# Side-chain swaps in a minibinder against a phage DNA ligase

The target is a DNA ligase, or possibly one domain of it, from an unclassified tailed phage (Caudoviricetes). The site is mostly helical and mixes charged, polar and hydrophobic side chains.

Target sequence: MAQRTLFSRPSGPKVSKPIKRRPKVQLDREVLELINRRQRQILVHSNLYYRQNVNLITDAQYDRWSHQLYDLIQDHPKEFRKSAWYEAFRTFDGNTGMGLPYTDPWVEGTATHLLKISGGQPT

Starting binder, 66 residues: MSLEEMLRSVQDAAWYIEMVPGLPGDEAGPDTPEGRAARAIYRILARIDRILVRLVRRERRRRGEQ

Predicted starting complex, target first:
């Protein structure tokens, strides 16, 4: 068992070298952060409205953020899929927070803290 | 004002700005100068927060407090 030709043919194209890997989805992190921020805004103010019976922002402001979030979701599906509340907002129509998980413990704790630092005044 | 009070004040200010008036200019969209400025402000607040958290933790260890 003698092997004498370790380097018999040094040439030849490396066909396996160009194996195409699937590229990772490239995300706009600033858009993702904006989607996440709008989700938090809508959830927290929905909790204040539906659970705590207070408004810290006007209906007009809530509606503007709701419409902007809807547009962001439609225009940026890759970023939306990676957002913190993707499943909750999949069917969001931009108009009402009634079906959103505003009773989530993080949302309610955050809303309660916001109310405290805003002086606790209903609008 | 203690480091802990400063940290709380920065966190509360950032949270209030996000949730009540909103960040300046970010309603103009992520591809505008105004939107970029709003994100820069938020990043500055986030950096201040991270620094203060580290300083508070270091001070608590130095004093032997939790």
């Amino acid at each position: 068992m003698a092997q004498r030709t370790l380097f018999s043919r040094p040439s030849g194209p490396k066909v396996s070298k160009p194996i195409k890997r699937r590229p990772k989805v490239q995300l706009d992190r600033e858009v993702l952060e904006l989607i996440n921020r709008r989700q938090r805004q809508i959830l927290v103010h929905s909790n204040l409205y539906y659970r705590q019976n207070v408004n810290l922002i006007t209906d007009a402001q809530y509606d503007r953020w709701s419409h902007q979030l809807y547009d962001l979701i439609q225009d940026h599906p890759k970023e939306f899929r990676k957002s913190a509340w993707y499943e909750a907002f999949r069917t969001f129509d931009g108009n009402t927070g009634m079906g959103l998980p505003y009773t989530d413990p993080w949302v309610e704790g955050t809303a309660t803290h916001l109310l405290k630092i805003s002086g606790g005044q209903p609008t | 004002m203690s480091l802990e009070e400063m940290l709380r004040s920065v966190q509360d200010a950032a949270w209030y700005i996000e949730m009540v008036p909103g960040l300046p200019g970010d309603e103009a969209g992520p591809d505008t100068p105004e939107g970029r400025a709003a994100r820069a402000i938020y990043r500055i607040l986030a950096r201040i927060d991270r620094i203060l958290v580290r300083l508070v933790r270091r001070e608590r260890r130095r004093r032997g407090e939790q």

All structures and outcomes here are inferred from computed models, not measured. Each candidate makes its swaps in the incumbent, the best binder so far, and is compared with it.

## Trp15Phe + Glu18Phe

Q: Binder Trp15 packs against target Trp106, Thr110 and Leu114. Glu18 lies against target Arg37, salt-bridges Arg40 and makes a backbone hydrogen bond with Gln41. What do phenylalanines at both positions do to binding?

A: They greatly reduce predicted binding, leaving no reliable pose. Losing the acid beside two arginines may contribute, but the swaps are not separated.

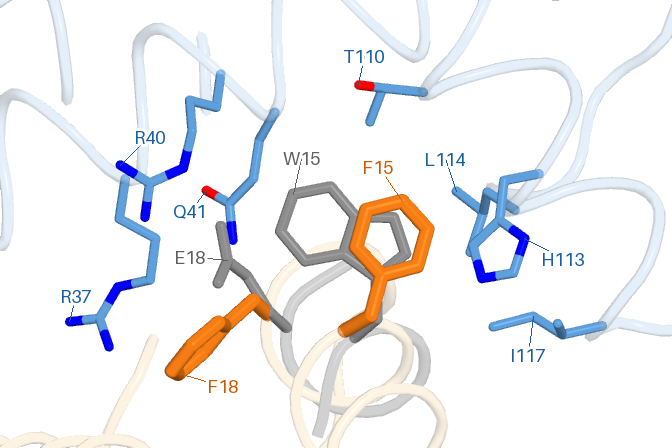
Trp15Phe + Glu18Phe near target Arg40, Thr110 and Leu114, with old side chains gray, new ones orange and target residues blue. These views use one predicted model apiece and draw its polar contacts as dashes; the description keeps to bonds found in a majority of the models.

## Met19Ser

Q: Binder Met19 touches target Arg40, Gln41, Val44 and Leu114, with a backbone hydrogen bond to His45. If the binder carried serine here, would binding get stronger?

A: No, it is predicted to weaken sharply, with no dependable placement. Serine is probably too short and polar to fill methionine's space.

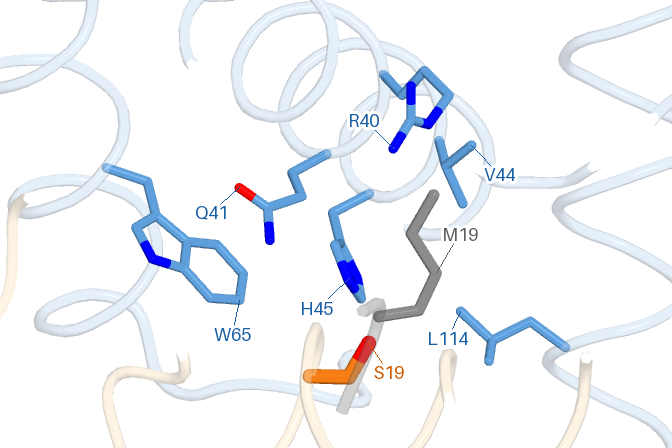
Met19Ser near target Gln41, Val44, His45 and Leu114.

## Glu27Leu

Q: Binder loop residue Glu27 hydrogen-bonds to target Gln61 and Trp65, salt-bridges Arg64 and rests against Trp65 and Gln68. Does binding get worse or better with leucine?

A: Much worse, most likely, and the modelled pose becomes uncertain. Leucine offers bulk but cannot reproduce the carboxylate's polar bonds.

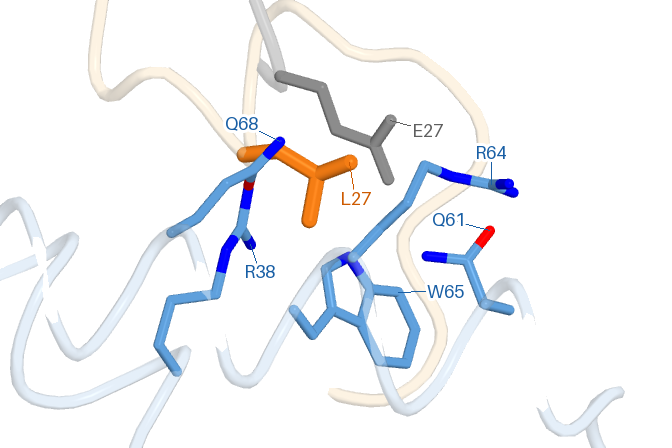
Glu27Leu laid onto the earlier pose, near target Gln61, Arg64 and Trp65.

## Ser9Arg

Q: Binder Ser9, in the first helix, has no steady target contact. Is binding enhanced by arginine?

A: Yes, predicted binding is enhanced, and this candidate becomes the incumbent. Arg9 makes no steady contact either, but binder Tyr16, Met19 and Val20 gain packing against target Ser118, His45 and Leu56, respectively. The benefit seems indirect, perhaps through a steadier helix.

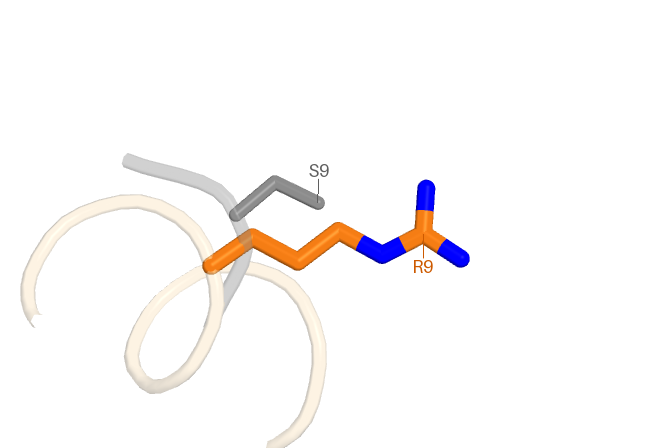
Ser9Arg, with no target residue close enough to draw.

## Pro21Ser + Asp26Trp

Q: Binder Pro21 rests on target Gln61, while Asp26 salt-bridges target Arg37 and Arg38. What do serine and tryptophan, respectively, do to binding?

A: Expected binding drops steeply, and no convincing pose remains. The lost charge pairs, the added bulk or a looser backbone could each be responsible.

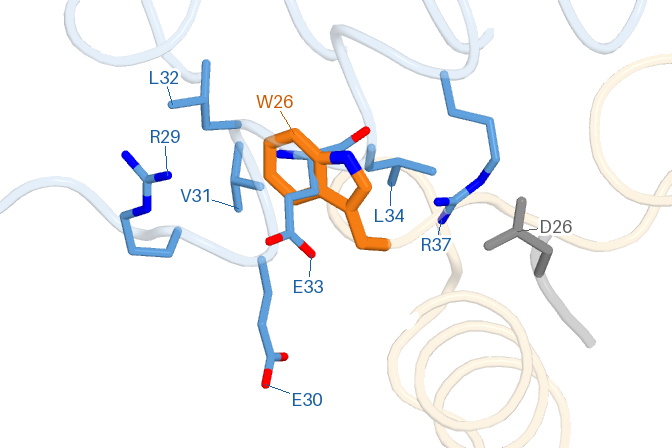
Asp26Trp laid onto the earlier pose, near target Glu33, Leu34 and Arg37.

## Glu18Leu + Arg43Glu

Q: Binder Glu18 pairs with target Arg40, and binder Arg43 with target Glu33. With leucine at 18 and glutamate at 43, would binding get stronger?

A: No, it is predicted to become far weaker, without a settled pose. Both salt bridges become impossible, and either loss could matter.

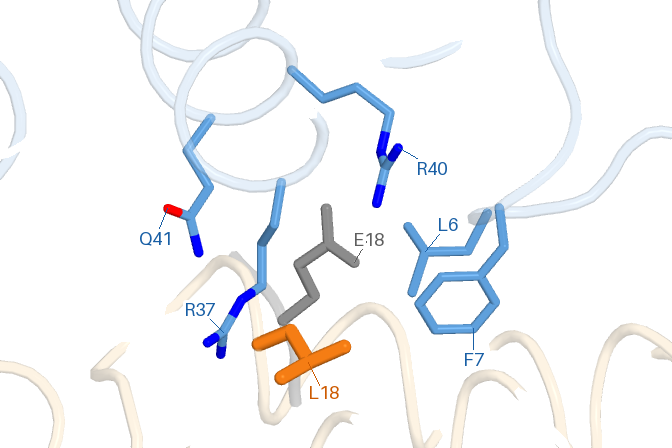
Glu18Leu near target Arg37, Arg40 and Gln41.

## Trp15Phe

Q: In the incumbent, binder Trp15 touches target Leu6, Trp106 and Thr110. Does binding get worse or better with phenylalanine alone?

A: Worse, according to the prediction. Phe15 packs against target Thr110, His113, Leu114 and Ile117, while binder Met19 loses its packing on target His45. The smaller ring finds partners, but apparently too little is gained in this setting.

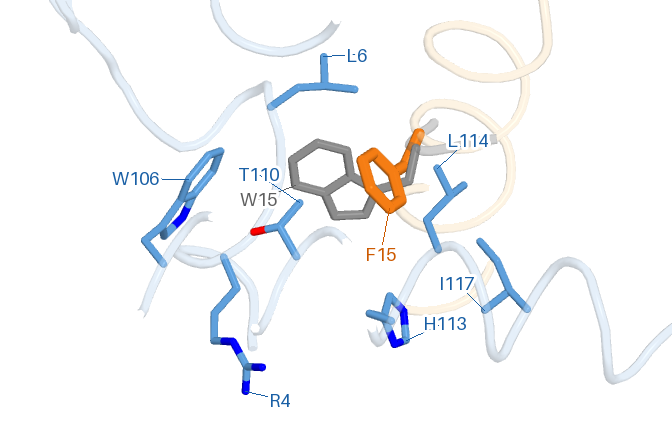
Trp15Phe near target Trp106, Thr110, His113, Leu114 and Ile117.

## Glu18Arg + Arg39Ala

Q: Binder Glu18 salt-bridges target Arg40, and binder Arg39 sits near the like-charged target Arg37. Is binding enhanced by arginine at 18 and alanine at 39?

A: No, computed binding is greatly diminished, and the placement is unreliable. Any relief at 39 is probably outweighed by putting a positive charge beside the target's arginines.

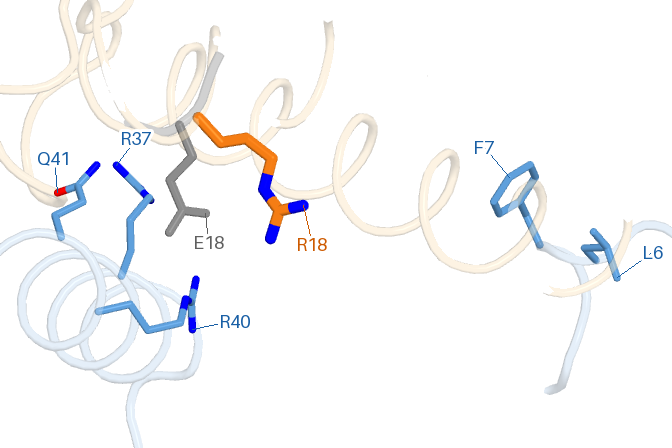
Glu18Arg near target Arg37, Arg40 and Gln41.

## Glu27Val + Val53Asn

Q: Binder Glu27 bonds with target Gln61, Arg64 and Trp65, while Val53, in the second helix, has no steady target contact. What do valine at 27 and asparagine at 53 do to binding?

A: They strongly reduce predicted binding. Val27 only grazes target Gln61, Arg64 and Gln68, and Asn53 makes no steady contact. Lost polar bonds would fit the Glu27Leu result, though Asn53 may contribute.

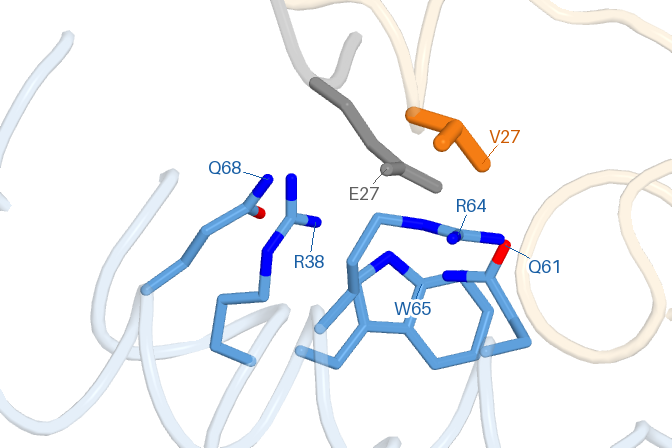
Glu27Val near target Gln61, Arg64, Trp65 and Gln68.

## Glu18Leu + Met19Arg

Q: Binder Glu18 and Met19 both contact target Arg40 and Gln41, and Met19 also reaches Val44, His45 and Leu114. With leucine at 18 and arginine at 19, would binding get stronger?

A: No, it is expected to weaken drastically, with no trustworthy pose. The likely trouble is removing a salt bridge while adding positive charge to a partly hydrophobic spot beside target Arg40.

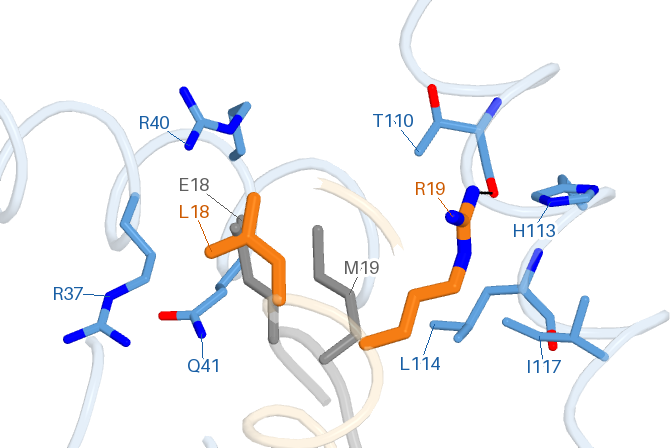
Glu18Leu + Met19Arg near target Arg40, Gln41 and Leu114.

## Trp15Phe + Gly35Ala

Q: Binder Trp15 touches target Leu6, Trp106 and Thr110, while Gly35, in the second helix, has no steady target contact. Does binding get worse or better with phenylalanine and alanine, respectively?

A: Better, most likely, and both swaps enter the incumbent. Phe15 again meets target Thr110, His113, Leu114 and Ile117. The pose shifts, and binder Leu23 and Asp26 gain packing on target Arg37 and Arg38, respectively.

Trp15Phe alone fared worse against the same incumbent, so Ala35 makes the difference here. It has no steady target contact and may act by stiffening its helix.

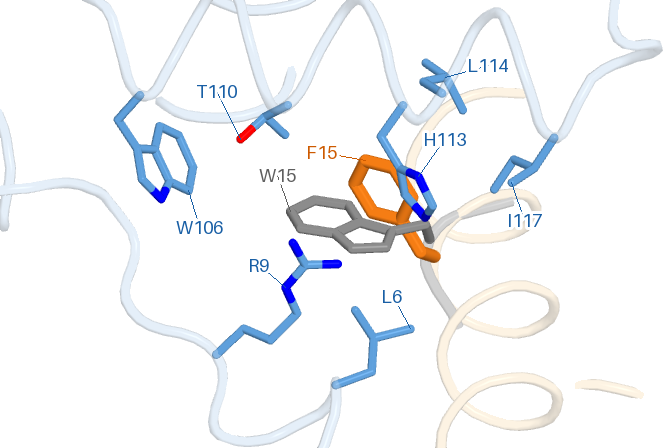
Trp15Phe near target Thr110, His113, Leu114 and Ile117.

## Leu23Trp

Q: Binder loop residue Leu23 now lies against target Arg37. Is binding enhanced by tryptophan?

A: No, predicted binding is severely diminished. Trp23 finds no steady partner, the pose moves, and binder Val20, Asp26 and Ala28 lose backbone hydrogen bonds to target Gln61, Trp65 and Arg64, respectively. The ring is probably too large for this loop arrangement.

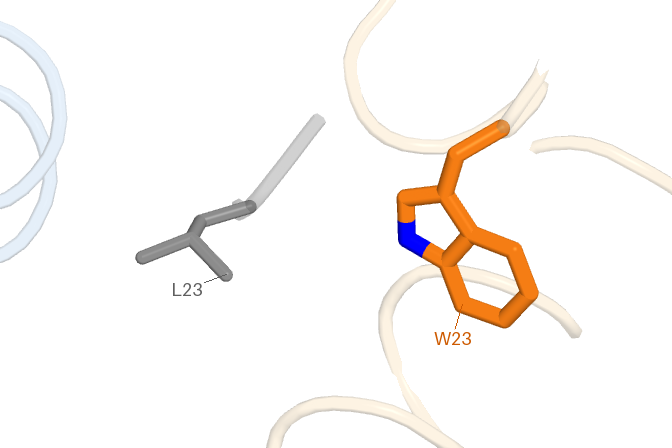
Leu23Trp with the old binder laid onto the new pose and no target residue close enough to draw.

## Glu18Met + Arg57Glu

Q: Binder Glu18 still contacts target Arg37, Arg40 and Gln41, while Arg57 just brushes target Met1. What do methionine at 18 and glutamate at 57 do to binding?

A: Modelled binding falls heavily, and no clear pose emerges. Methionine has reach but no charge, which again points to the Arg40 salt bridge, although Glu18 is never swapped alone.

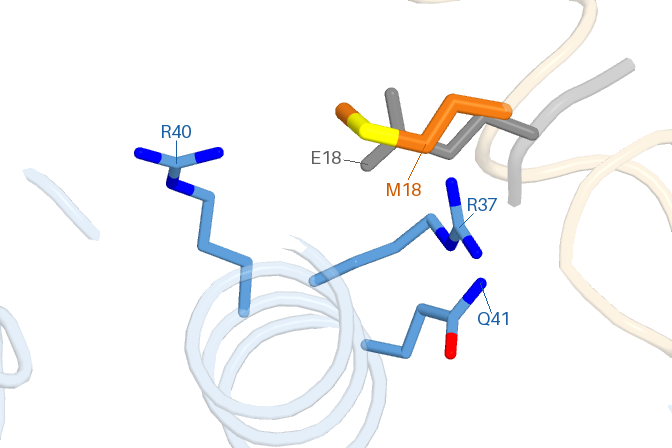
Glu18Met near target Arg37, Arg40 and Gln41.

## Ala14Leu + Pro21Tyr

Q: Binder Ala14 rests on target Leu6, and Pro21 now only skims target Gln61. With leucine at 14 and tyrosine at 21, would binding get stronger?

A: Yes, it is predicted to strengthen, and both swaps are carried forward. Leu14 has no steady target contact, and Tyr21 merely grazes target Trp65. In a shifted pose, binder Tyr16 gains target Leu114 and Ile117, while Asp26 gains a hydrogen bond to target Trp65 and loses its bridge to Arg37. The pair may help by reseating the binder, but neither swap can be credited alone.

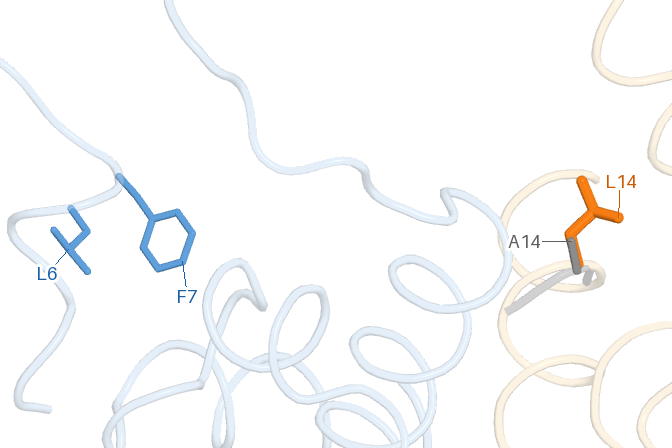
Ala14Leu near target Leu6 and Phe7.

## Asp12Trp + Phe15Met

Q: Binder Asp12 hydrogen-bonds to target His113 and touches Ile117, while Phe15 covers both, along with Thr110 and Leu114. Does binding get worse or better with tryptophan at 12 and methionine at 15?

A: Most likely neither, so the incumbent stays. Trp12 spreads over all four target residues, and Met15 keeps Thr110 and Leu114. The extra packing may offset the lost hydrogen bond and the ring at 15.

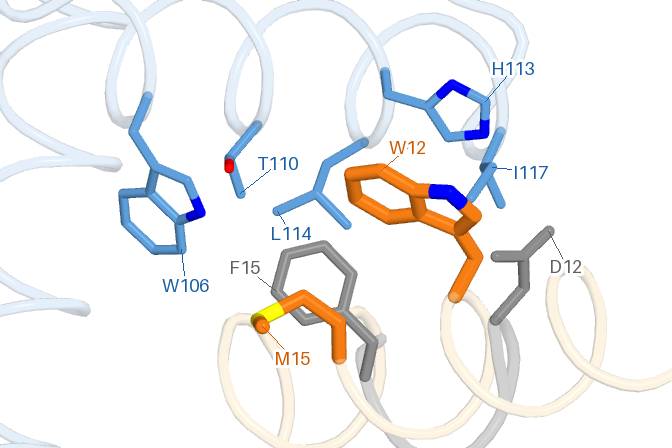
Asp12Trp + Phe15Met near target Thr110, His113, Leu114 and Ile117.

## Ala28Met + Gly29Ala

Q: Binder Ala28 makes backbone hydrogen bonds with target Gln61, Arg64 and Trp65 and touches Gln68. Gly29 lightly brushes the first three. Is binding enhanced by methionine at 28 and alanine at 29?

A: No, predicted binding is essentially unaltered, and neither swap is kept. Met28 trades the bond to target Arg64 for packing against it, and Ala29 stays peripheral. Backbone bonding probably explains the tolerance for a longer side chain.

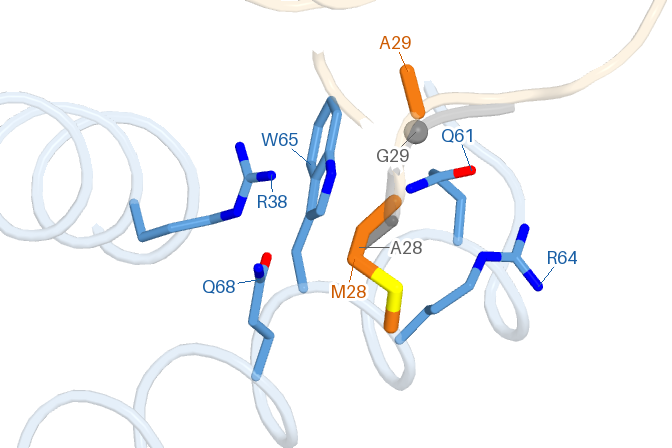
Ala28Met + Gly29Ala near target Gln61, Arg64, Trp65 and Gln68.

## Asp26Ile

Q: Binder Asp26 salt-bridges target Arg38 and hydrogen-bonds to Trp65. What does isoleucine do to binding?

A: It reduces predicted binding. Ile26 packs against target Leu34, while binder Glu27 takes up salt bridges with target Arg37 and Arg38. Glu27 and Ala28 lose backbone bonds to target Arg64 and Gln61, respectively, so the neighbouring acid seems to compensate only partly.

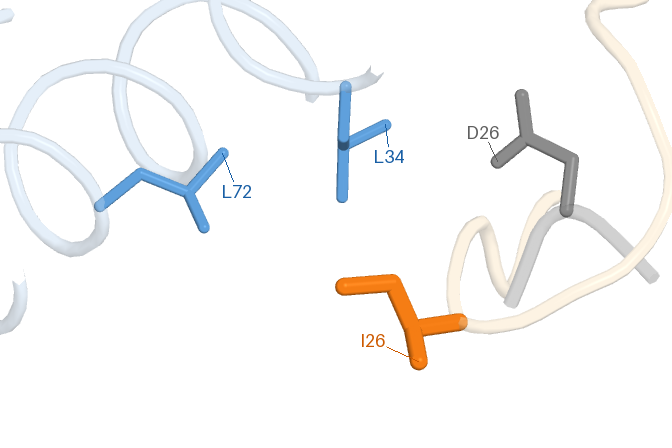
Asp26Ile with the old binder laid onto the new pose, near target Leu34 and Leu72.

## What this target wants

The best design carries Ser9Arg + Ala14Leu + Trp15Phe + Pro21Tyr + Gly35Ala. It has a confidently modelled interface and is predicted to bind far better than the start.

Final binder: MSLEEMLRRVQDALFYIEMVYGLPGDEAGPDTPEARAARAIYRILARIDRILVRLVRRERRRRGEQ

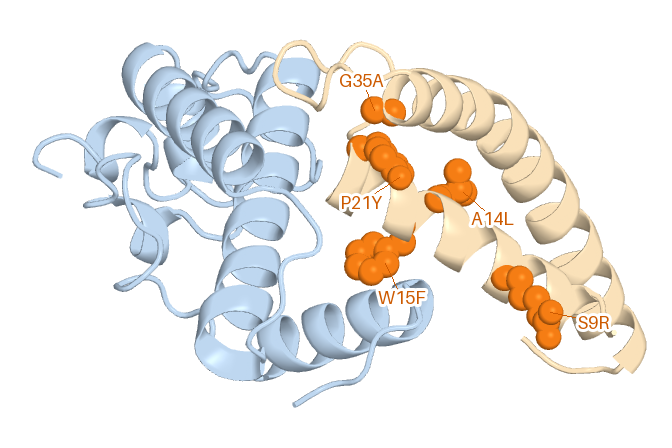
The final complex, with the target pale blue, the binder pale orange and changed side chains as orange spheres.

The predictions favor acids facing the target's arginines: binder Glu18 at target Arg40 and binder Asp26 at target Arg38. Glu27 also looks worth keeping, although it ends up with only a backbone bond to target Arg64, beside those made by binder Ala28.

They also favor hydrophobic cover along the binder's first helix. Met19 sits against target Val44 and Leu114, Val20 against Ile57, and Phe15 and Tyr16 against the patch around Leu114 and Ile117. Binder Asp12 bonds to target His113, though tryptophan is tolerated there alongside Met15.

The models argue against removing the acids at binder positions 18, 26 and 27, putting a small polar or positive residue at 19, or replacing Leu23 with tryptophan. Positions without steady target contact, such as 9 and 35, can still improve predicted binding, and a swap like Trp15Phe needs judging together with its companions.